The target is adenylate kinase from Giardia intestinalis.

Target sequence: MRIVHFLGVPGAGKSTVIGRFCQEYPLCASLYIGQIVREEIQRQTPLGQEMQLMLAQGNVLSGDAVIPILQQEIAHHEATGTAVLFVDGFPRSDDQARAYLLHFGSPTLTLCLSASDEVIAERLMTRQQSTTLRLDDTKDIIQRRIEKAREHVQPGLDVYIEHNCKVEIIDSSGYLDEVCSSVLKMLHKHKVL

Starting binder sequence: PYDEDSPEGQYQRELKKFMKEFEKELKEIKKLMKKYGEDDPVLKKRLDKLFDKLEIFLDLYEN

Predicted structure:
């Protein structure tokens, strides 16, 4: 099974691109770590309670907290015949990336969707639900959100680069078809598809 | 009325609760920054942690 880590801040286009590939390629699957973490917390397992405490303190999950979920999901997809697994929502720190390398080795490929803060902000403003905040305050919150998301994503990407993992950075500012074409080229280049 | 026990209904309740606390804390930090200065290192750290919490919450619930 080939494993692809999909990185980028919210609004970079990750879920849309992954969804399109999973629709077109029946042996591709997606793993969204956020959903699995929410399910673990909801079940109130010892691990879920530990995760809930970390998150309530404003901390990203430790690598040790996430590895058991990754082990279970990767094993499930291998047993069910998945050829390509797209991992979204991971890593979110250097500690998470180091833990992944220790337990699984390098991903087959890491793809980072990149766009300017302006493009990301426009996409997030379009998705913004009604709020009691004024428009100028909403824009400031979105800008600070983008900055914080980059701070969470970049350290893990840097760990993969430092360890000579395969990394490709893709401009996601364009139309969906152009972004998907660029992703497909990288998937072929690295023998993922 | 929509199903409050659905995953979407639960998400909307969690989001509403989180945003109430987030907005309350943001307003308090902004009030204190007017009083003690916008470059106060304690208040800047408190603001930074608040946006950590926001991004972590949204990353769990949004694609």
């Amino acid at each position: 099974m080939r494993i692809v880590h999909f990185l980028g801040v919210p609004g970079a286009g990750k879920s849309t691109v992954i969804g399109r590939f999973c629709q077109e390629y029946p042996l591709c699957a997606s793993l969204y770590i956020g959903q699995i973490v929410r399910e673990e917390i909801q079940r109130q397992t010892p691990l879920g309670q530990e995760m809930q405490l970390m998150l309530a303190q404003g901390n990203v999950l430790s690598g040790d907290a996430v590895i058991p979920i990754l082990q279970q999901e990767i094993a499930h997809h291998e047993a069910t015949g998945t050829a390509v697994l797209f991992v979204d929502g991971f890593p979110r720190s250097d500690d998470q990336a180091r833990a992944y390398l220790l337990h699984f080795g390098s991903p087959t490929l890491t793809l980072c969707l990149s766009a300017s803060d302006e493009v990301i902000a426009e996409r997030l403003m379009t998705r913004q639900q009604s709020t009691t905040l004024r428009l100028d305050d909403t824009k400031d919150i979105i800008q600070r959100r983008i900055e914080k998301a980059r701070e969470h994503v970049q350290p893990g990407l840097d760990v993969y680069i430092e360890h000579n993992c395969k990394v490709e950075i893709i401009d996601s500012s364009g139309y969906l078809d152009e972004v998907c074409s660029s992703v497909l080229k990288m998937l072929h280049k690295h023998k993922v598809l | 009325p929509y199903d409050e026990d659905s995953p979407e209904g639960q998400y909307q309740r969690e989001l509403k609760k989180f945003m109430k606390e987030f907005e309350k804390e943001l307003k308090e930090i902004k009030k204190l920054m007017k009083k003690y200065g916008e470059d106060d290192p304690v208040l800047k750290k408190r603001l930074d942690k608040l946006f950590d919490k926001l991004e972590i919450f949204l990353d769990l619930y949004e694609n």

All structures and binding outcomes here are computed predictions, not measurements.

Problem: Is the binder with Gln10Tyr, Lys53His and Glu55Leu predicted to bind worse than the starting design?

Solution: Yes, far worse, with no reliable placement on the target. In the binder's second helix, Lys53 originally rests on target Gly58 and Glu55 forms a salt bridge with target Arg145, which leucine cannot do. Gln10, in the first helix, only grazes target Gln42.

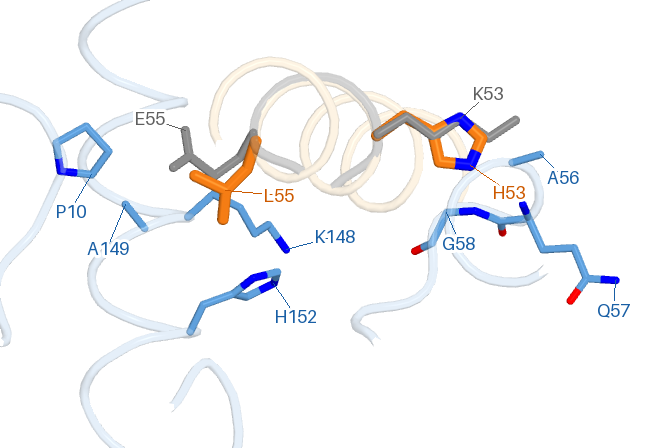
Glu55Leu and Lys53His near target Gly58, Lys148 and His152, with old side chains gray, new ones orange and target residues blue. Only one of the repeated predictions is pictured each time, with dashes for its possible hydrogen bonds; the text counts only contacts that most of the models share.

Problem: Tyr11Thr with Glu55Tyr: keep or toss, going by predicted binding?

Solution: Keep; predicted binding improves, making this the best design so far. Tyr55 trades the salt bridge for a hydrogen bond to target Arg92 and still lies against target Lys148, Ala149 and His152. A ring with a hydroxyl plausibly suits this partly polar surface. First-helix Thr11, which just brushes target Arg38, may share the credit.

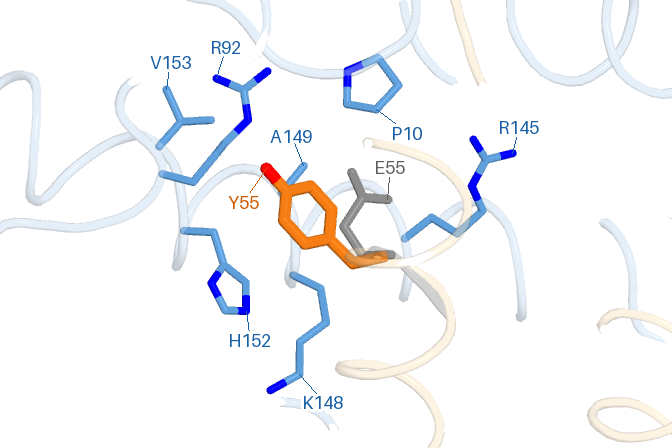
Glu55Tyr among target Arg92, Lys148, Ala149 and His152.

Problem: Do Lys53Leu, Leu54Gln and Asp59Gln strengthen predicted binding?

Solution: No, it weakens relative to the best design so far. In the second helix, neutral Gln59 reduces a salt bridge with target Arg92 to a hydrogen bond, a possible cause. Gln54 still rests on target Arg145, but Leu53 only skims target Gly58, and binder Lys49 loses its hold on that loop.

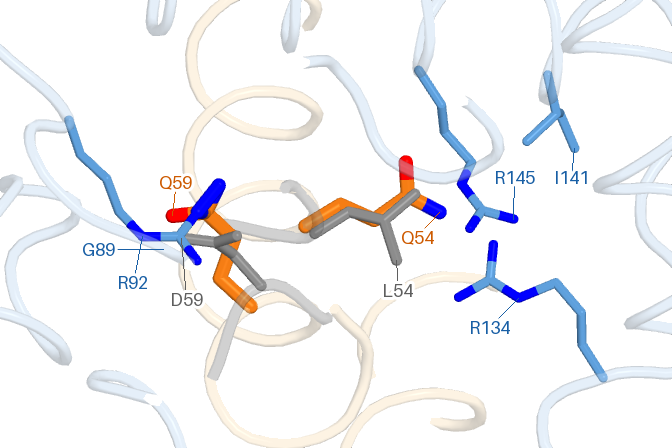
Asp59Gln and Leu54Gln near target Arg92 and Arg145.

Problem: Could Glu23Asp and Tyr61Ala cost the binder some of its modelled grip?

Solution: No, the modelled grip stays about as before, and neither is carried forward. First-helix Asp23 settles against target Leu133, whereas glutamate grazed target Arg134. Second-helix Ala61 gives up most of the tyrosine's contact with target Arg38, suggesting that this ring is dispensable.

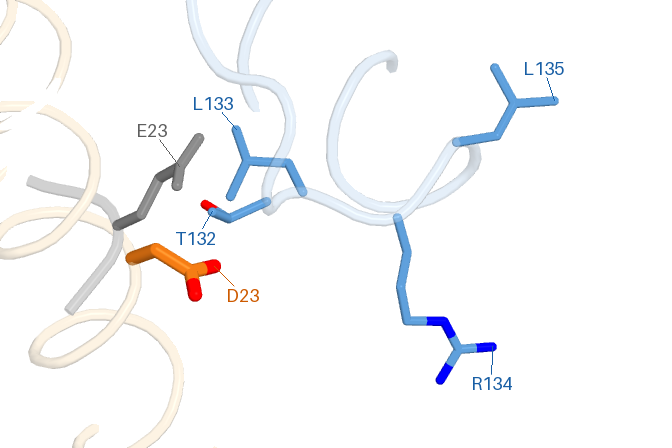
Glu23Asp beside target Leu133 and Arg134.

Problem: Label the candidate with Phe51Trp, Leu60Val and Glu62Ala as a predicted gain, loss or neutral change.

Solution: A large predicted loss, with the binder docked differently. Second-helix residue 51 leaves target Ile141, Arg144 and Lys148 for the area around target Arg38, while residue 60 travels roughly the opposite way. Ala62 forfeits salt bridges to target Arg127 and Arg145. No single substitution can be blamed.

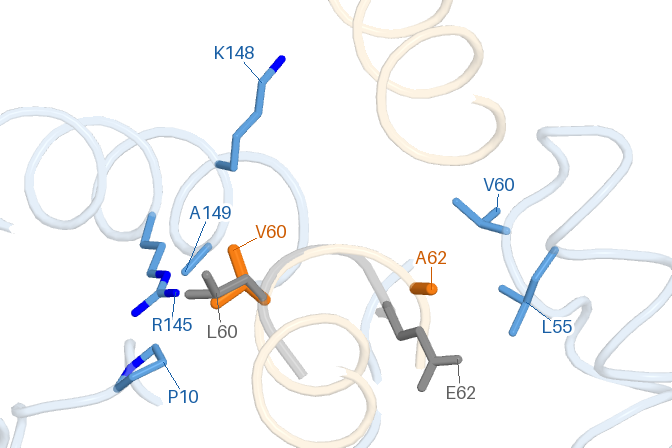
Leu60Val and Glu62Ala with target Arg145, Lys148 and Ala149.

Problem: Would ordering Lys49Leu with Asn63Phe be expected to give me a better binder?

Solution: No, the prediction is far worse, and the binding arrangement is uncertain. Second-helix Lys49 normally hydrogen-bonds to target Asn59 and the backbone of target Gln57, which a leucine side chain cannot do. The binder's terminal Asn63 has only a faint contact with target Tyr32 to lose.

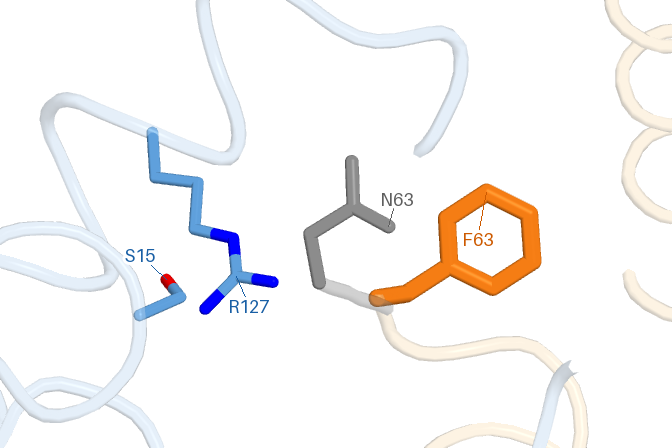
Asn63Phe near target Ser15 and Arg127.

Problem: Is the candidate with Lys49Thr, Lys53His and Ile56Trp predicted to bind worse?

Solution: Yes, far worse, with no trustworthy docking. All three original side chains meet the target loop around Gly58, and Ile56 also nestles against target Leu55 and Val60. Tryptophan may be too bulky there, and threonine too short to replace lysine.

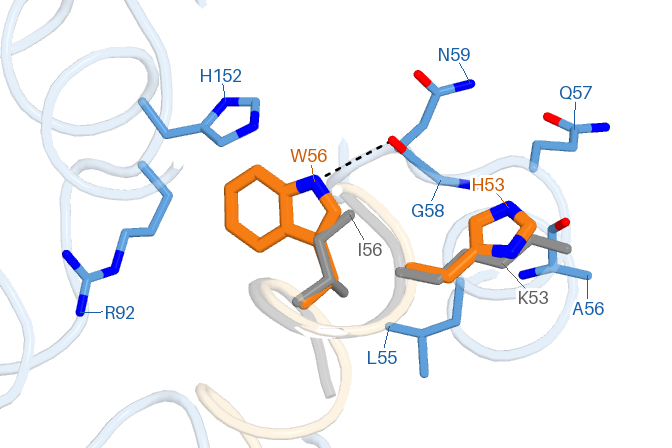
Ile56Trp and Lys53His beside target Leu55, Gly58 and Asn59.

Problem: Asp48Pro with Phe51Leu: keep or toss, going by predicted binding?

Solution: Toss; predicted binding worsens sharply. Pro48 loses the salt bridge to target Lys148 and, lacking a backbone NH, may disturb the binder's second helix. Leu51 still meets target Arg144 and Lys148 but no longer reaches target Ile141.

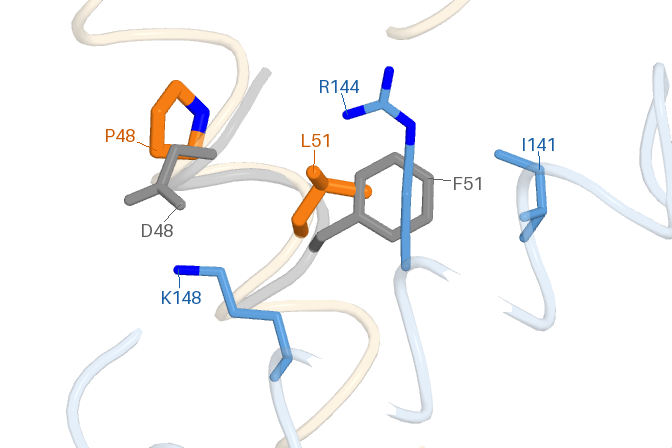
Phe51Leu and Asp48Pro facing target Ile141, Arg144 and Lys148.

Problem: Do Phe51Trp, Asp59Ser and Glu62Ala strengthen predicted binding?

Solution: No, it gets weaker. Trp51 keeps the phenylalanine's partners, so the missing acids are the likelier cause. Ser59 loses the salt bridge to target Arg92, gaining a backbone hydrogen bond to target Tyr32, and Ala62 cannot pair with target Arg127 or Arg145.

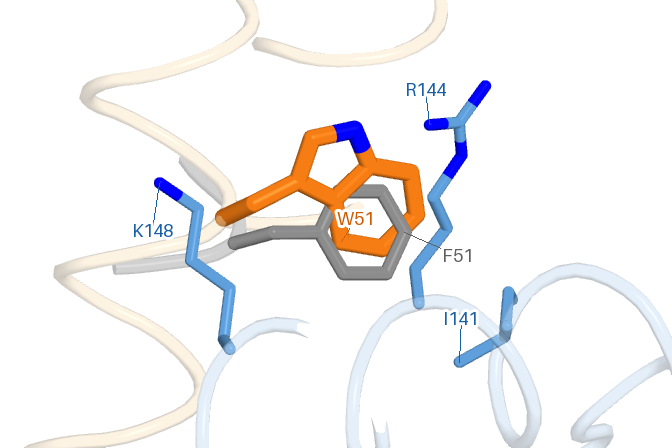
Phe51Trp against target Ile141, Arg144 and Lys148.

Problem: Could Tyr55Leu and Glu62Leu cost the binder some of its modelled grip?

Solution: Yes, the modelled grip loosens greatly and the binder shifts. Leu55 ends up on target Gly34 and Gln35, without the tyrosine's hydrogen bond to target Arg92. Leu62 exchanges its salt bridges for glancing contacts. Purely hydrophobic side chains seem poorly matched to these arginines.

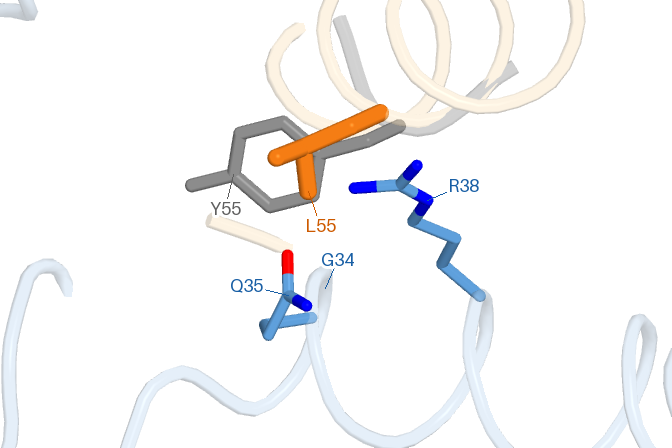
Tyr55Leu with target Gly34, Gln35 and Arg38.

Problem: Label the candidate with Leu26Phe, Asp52Ser and Leu60Val as a predicted gain, loss or neutral change.

Solution: A predicted gain, and it becomes the best design so far. First-helix Phe26 covers target Asp137 as well as Ile141. Second-helix Ser52 gives up bonds to target Lys148 and His152 but may relieve repulsion from target Glu151. Val60 stays against target Val37, Arg38 and Leu55, while binder Pro7 and Thr11 gain hydrogen bonds to target Gln42. The credit cannot be divided among the substitutions.

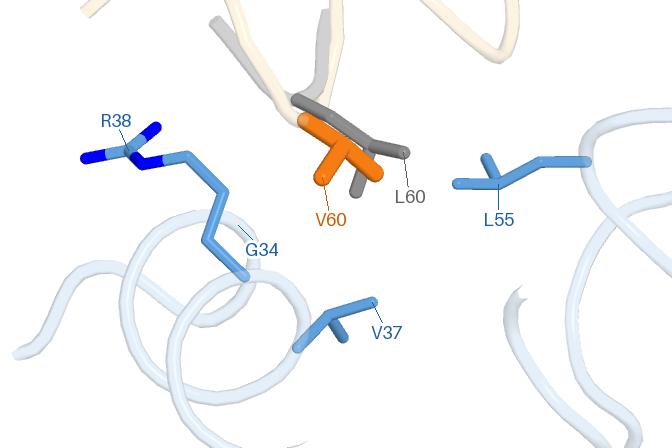
Leu60Val beside target Val37, Arg38 and Leu55.

Problem: Would ordering Pro7Phe with Glu23Val be expected to give me a better binder?

Solution: No, a roughly equivalent one is predicted, so neither is adopted. In the first helix, Phe7 spreads over target Gln35, Arg38, Glu39 and Gln42, keeping the backbone hydrogen bond. Val23 stays on target Leu133 but loses a hydrogen bond to target Thr131. These effects may cancel, or both may be small.

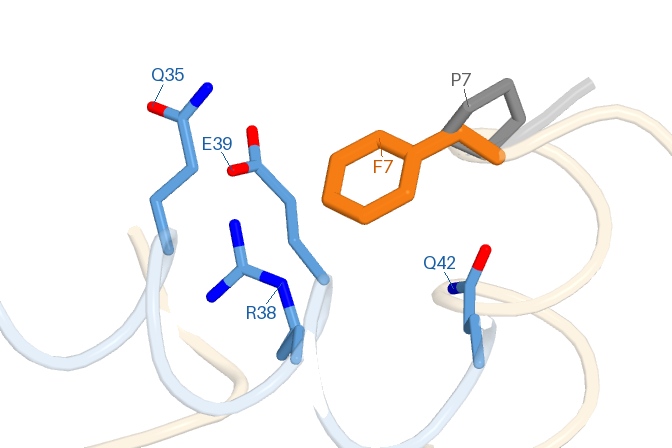
Pro7Phe against target Gln35, Arg38, Glu39 and Gln42.

Problem: Is the candidate with Lys34Met and Phe51Arg predicted to bind worse?

Solution: Yes, far worse, and its position on the target is unresolved. Met34 removes a first-helix positive charge near target Arg134, which in principle should help. Arg51, however, puts one where phenylalanine lay against target Ile141 and Arg144, making repulsion a plausible cause.

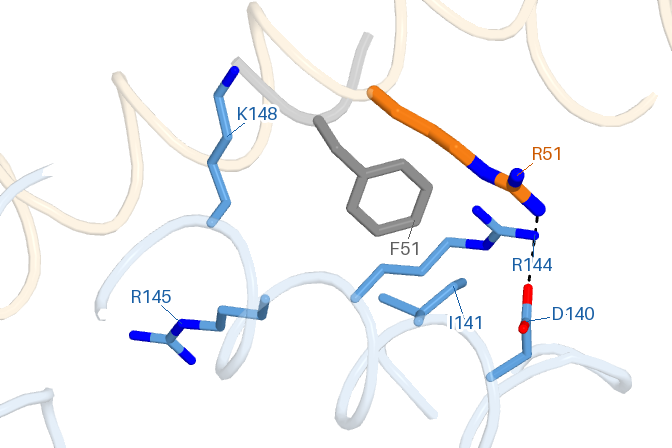
Phe51Arg near target Ile141, Arg144, Arg145 and Lys148.

Problem: Leu47Tyr, Phe51Trp and Glu62Ala: keep or toss, going by predicted binding?

Solution: Toss; predicted binding falls steeply, with no dependable docking. Second-helix Leu47 and Phe51 both lean on target Arg144, so enlarging them together may crowd it. Ala62 again removes the salt bridge to target Arg145. Trp51 has always come with Ala62, so their effects cannot be separated.

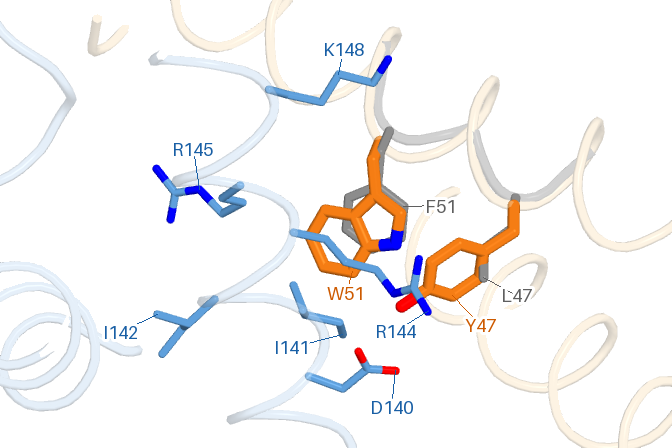
Phe51Trp and Leu47Tyr around target Ile141 and Arg144.

Problem: Do Glu23Asp, Lys49Ile and Asp59His strengthen predicted binding?

Solution: No, it weakens greatly, and no convincing complex emerges. Asp23 was tolerated earlier, which points toward the other two. Isoleucine cannot reproduce the lysine's hydrogen bond to the backbone of target Gln57, and histidine lacks the negative charge that pairs with target Arg92.

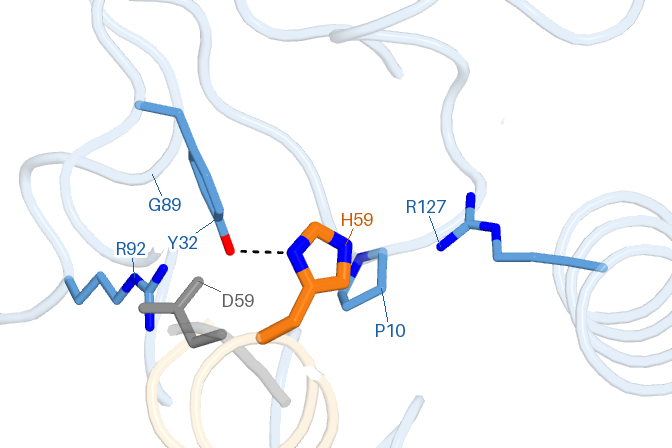
Asp59His near target Tyr32 and Arg92.

Problem: Could Glu23Lys and Glu62Arg cost the binder some of its modelled grip?

Solution: Yes, the modelled grip loosens. Lys23 leaves target Thr131 and Leu133 for Asp136, and binder Phe22 slips off target Ile141. Arg62 loses the salt bridge to target Arg145 and makes only faint contacts, probably because a positive charge is unwelcome among the target's arginines.

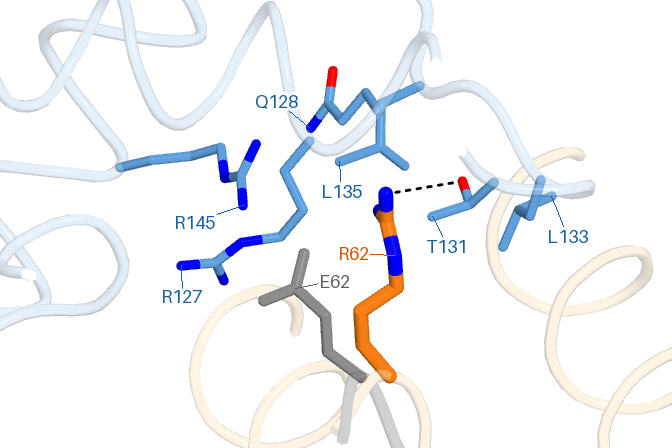
Glu62Arg near target Arg127, Leu133 and Arg145.

Problem: Label the candidate with Phe22Pro, Glu23Thr and Lys49Met as a predicted gain, loss or neutral change.

Solution: A large predicted loss. None of the new residues holds a lasting contact, so their links to target Ile141, Thr131, Leu133 and Gln57 disappear. Proline may distort the binder's first helix, which could explain why binder Pro7 and Thr11 also release target Gln42.

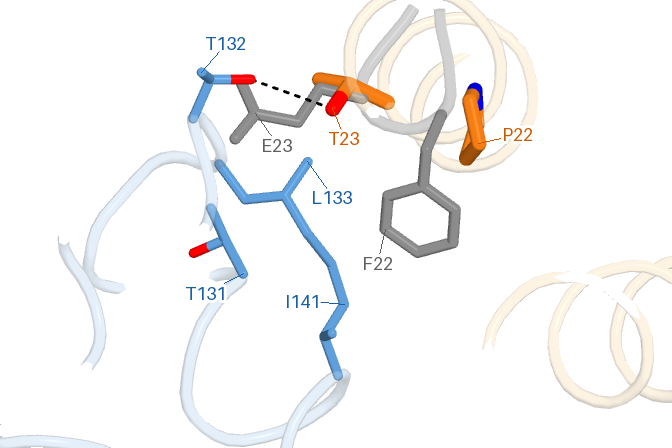
Glu23Thr and Phe22Pro near target Thr131, Leu133 and Ile141.

Problem: Would ordering Glu23Thr with Phe51Val be expected to give me a better binder?

Solution: No, the prediction is about equal, and neither is adopted. Thr23 keeps target Leu133 but not the hydrogen bond to target Thr131. Val51 keeps target Arg144 and lets go of Ile141. A ring therefore seems optional here, and the earlier Leu51 result may owe more to Pro48.

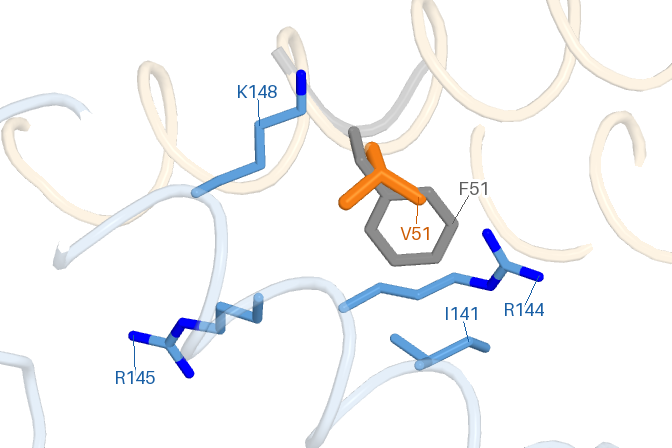
Phe51Val facing target Ile141 and Arg144.

The best design overall carries Tyr11Thr, Leu26Phe, Asp52Ser, Glu55Tyr and Leu60Val. It is predicted to bind far better than the starting design, with a confidently modelled interface.

Final binder sequence: PYDEDSPEGQTQRELKKFMKEFEKEFKEIKKLMKKYGEDDPVLKKRLDKLFSKLYIFLDVYEN

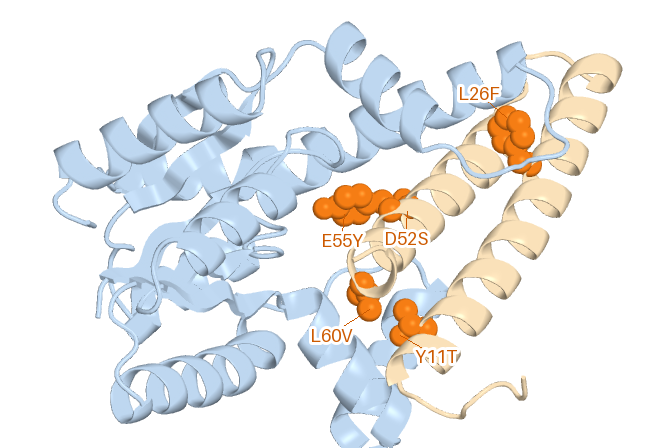
The final complex, with the target pale blue, the binder pale orange and the substituted side chains as orange spheres.

The predictions favor a binder whose second helix meets this target's positive charges with acids: Asp48 for target Lys148, Asp59 for target Arg92 and Glu62 for target Arg145. They also favor Tyr55, which combines packing with a hydrogen bond to target Arg92, and Lys49, which reaches the backbone of target Gln57. Because substitutions always came in groups, these preferences are inferences.

Nonpolar binder side chains supply much of the remaining contact: Phe22, Phe26 and Phe51 around target Ile141, Ile56 on the target's Gly58 loop, and Val60 beside target Val37 and Leu55. Binder Thr11 adds a hydrogen bond to target Gln42, while binder positions 7, 23 and 61 appear more forgiving.

On the binder, the predictions argue against removing those acids or Lys49, putting arginine at 51 or 62, using leucine at 55 or tryptophan at 56, and introducing proline at helical positions 22 or 48.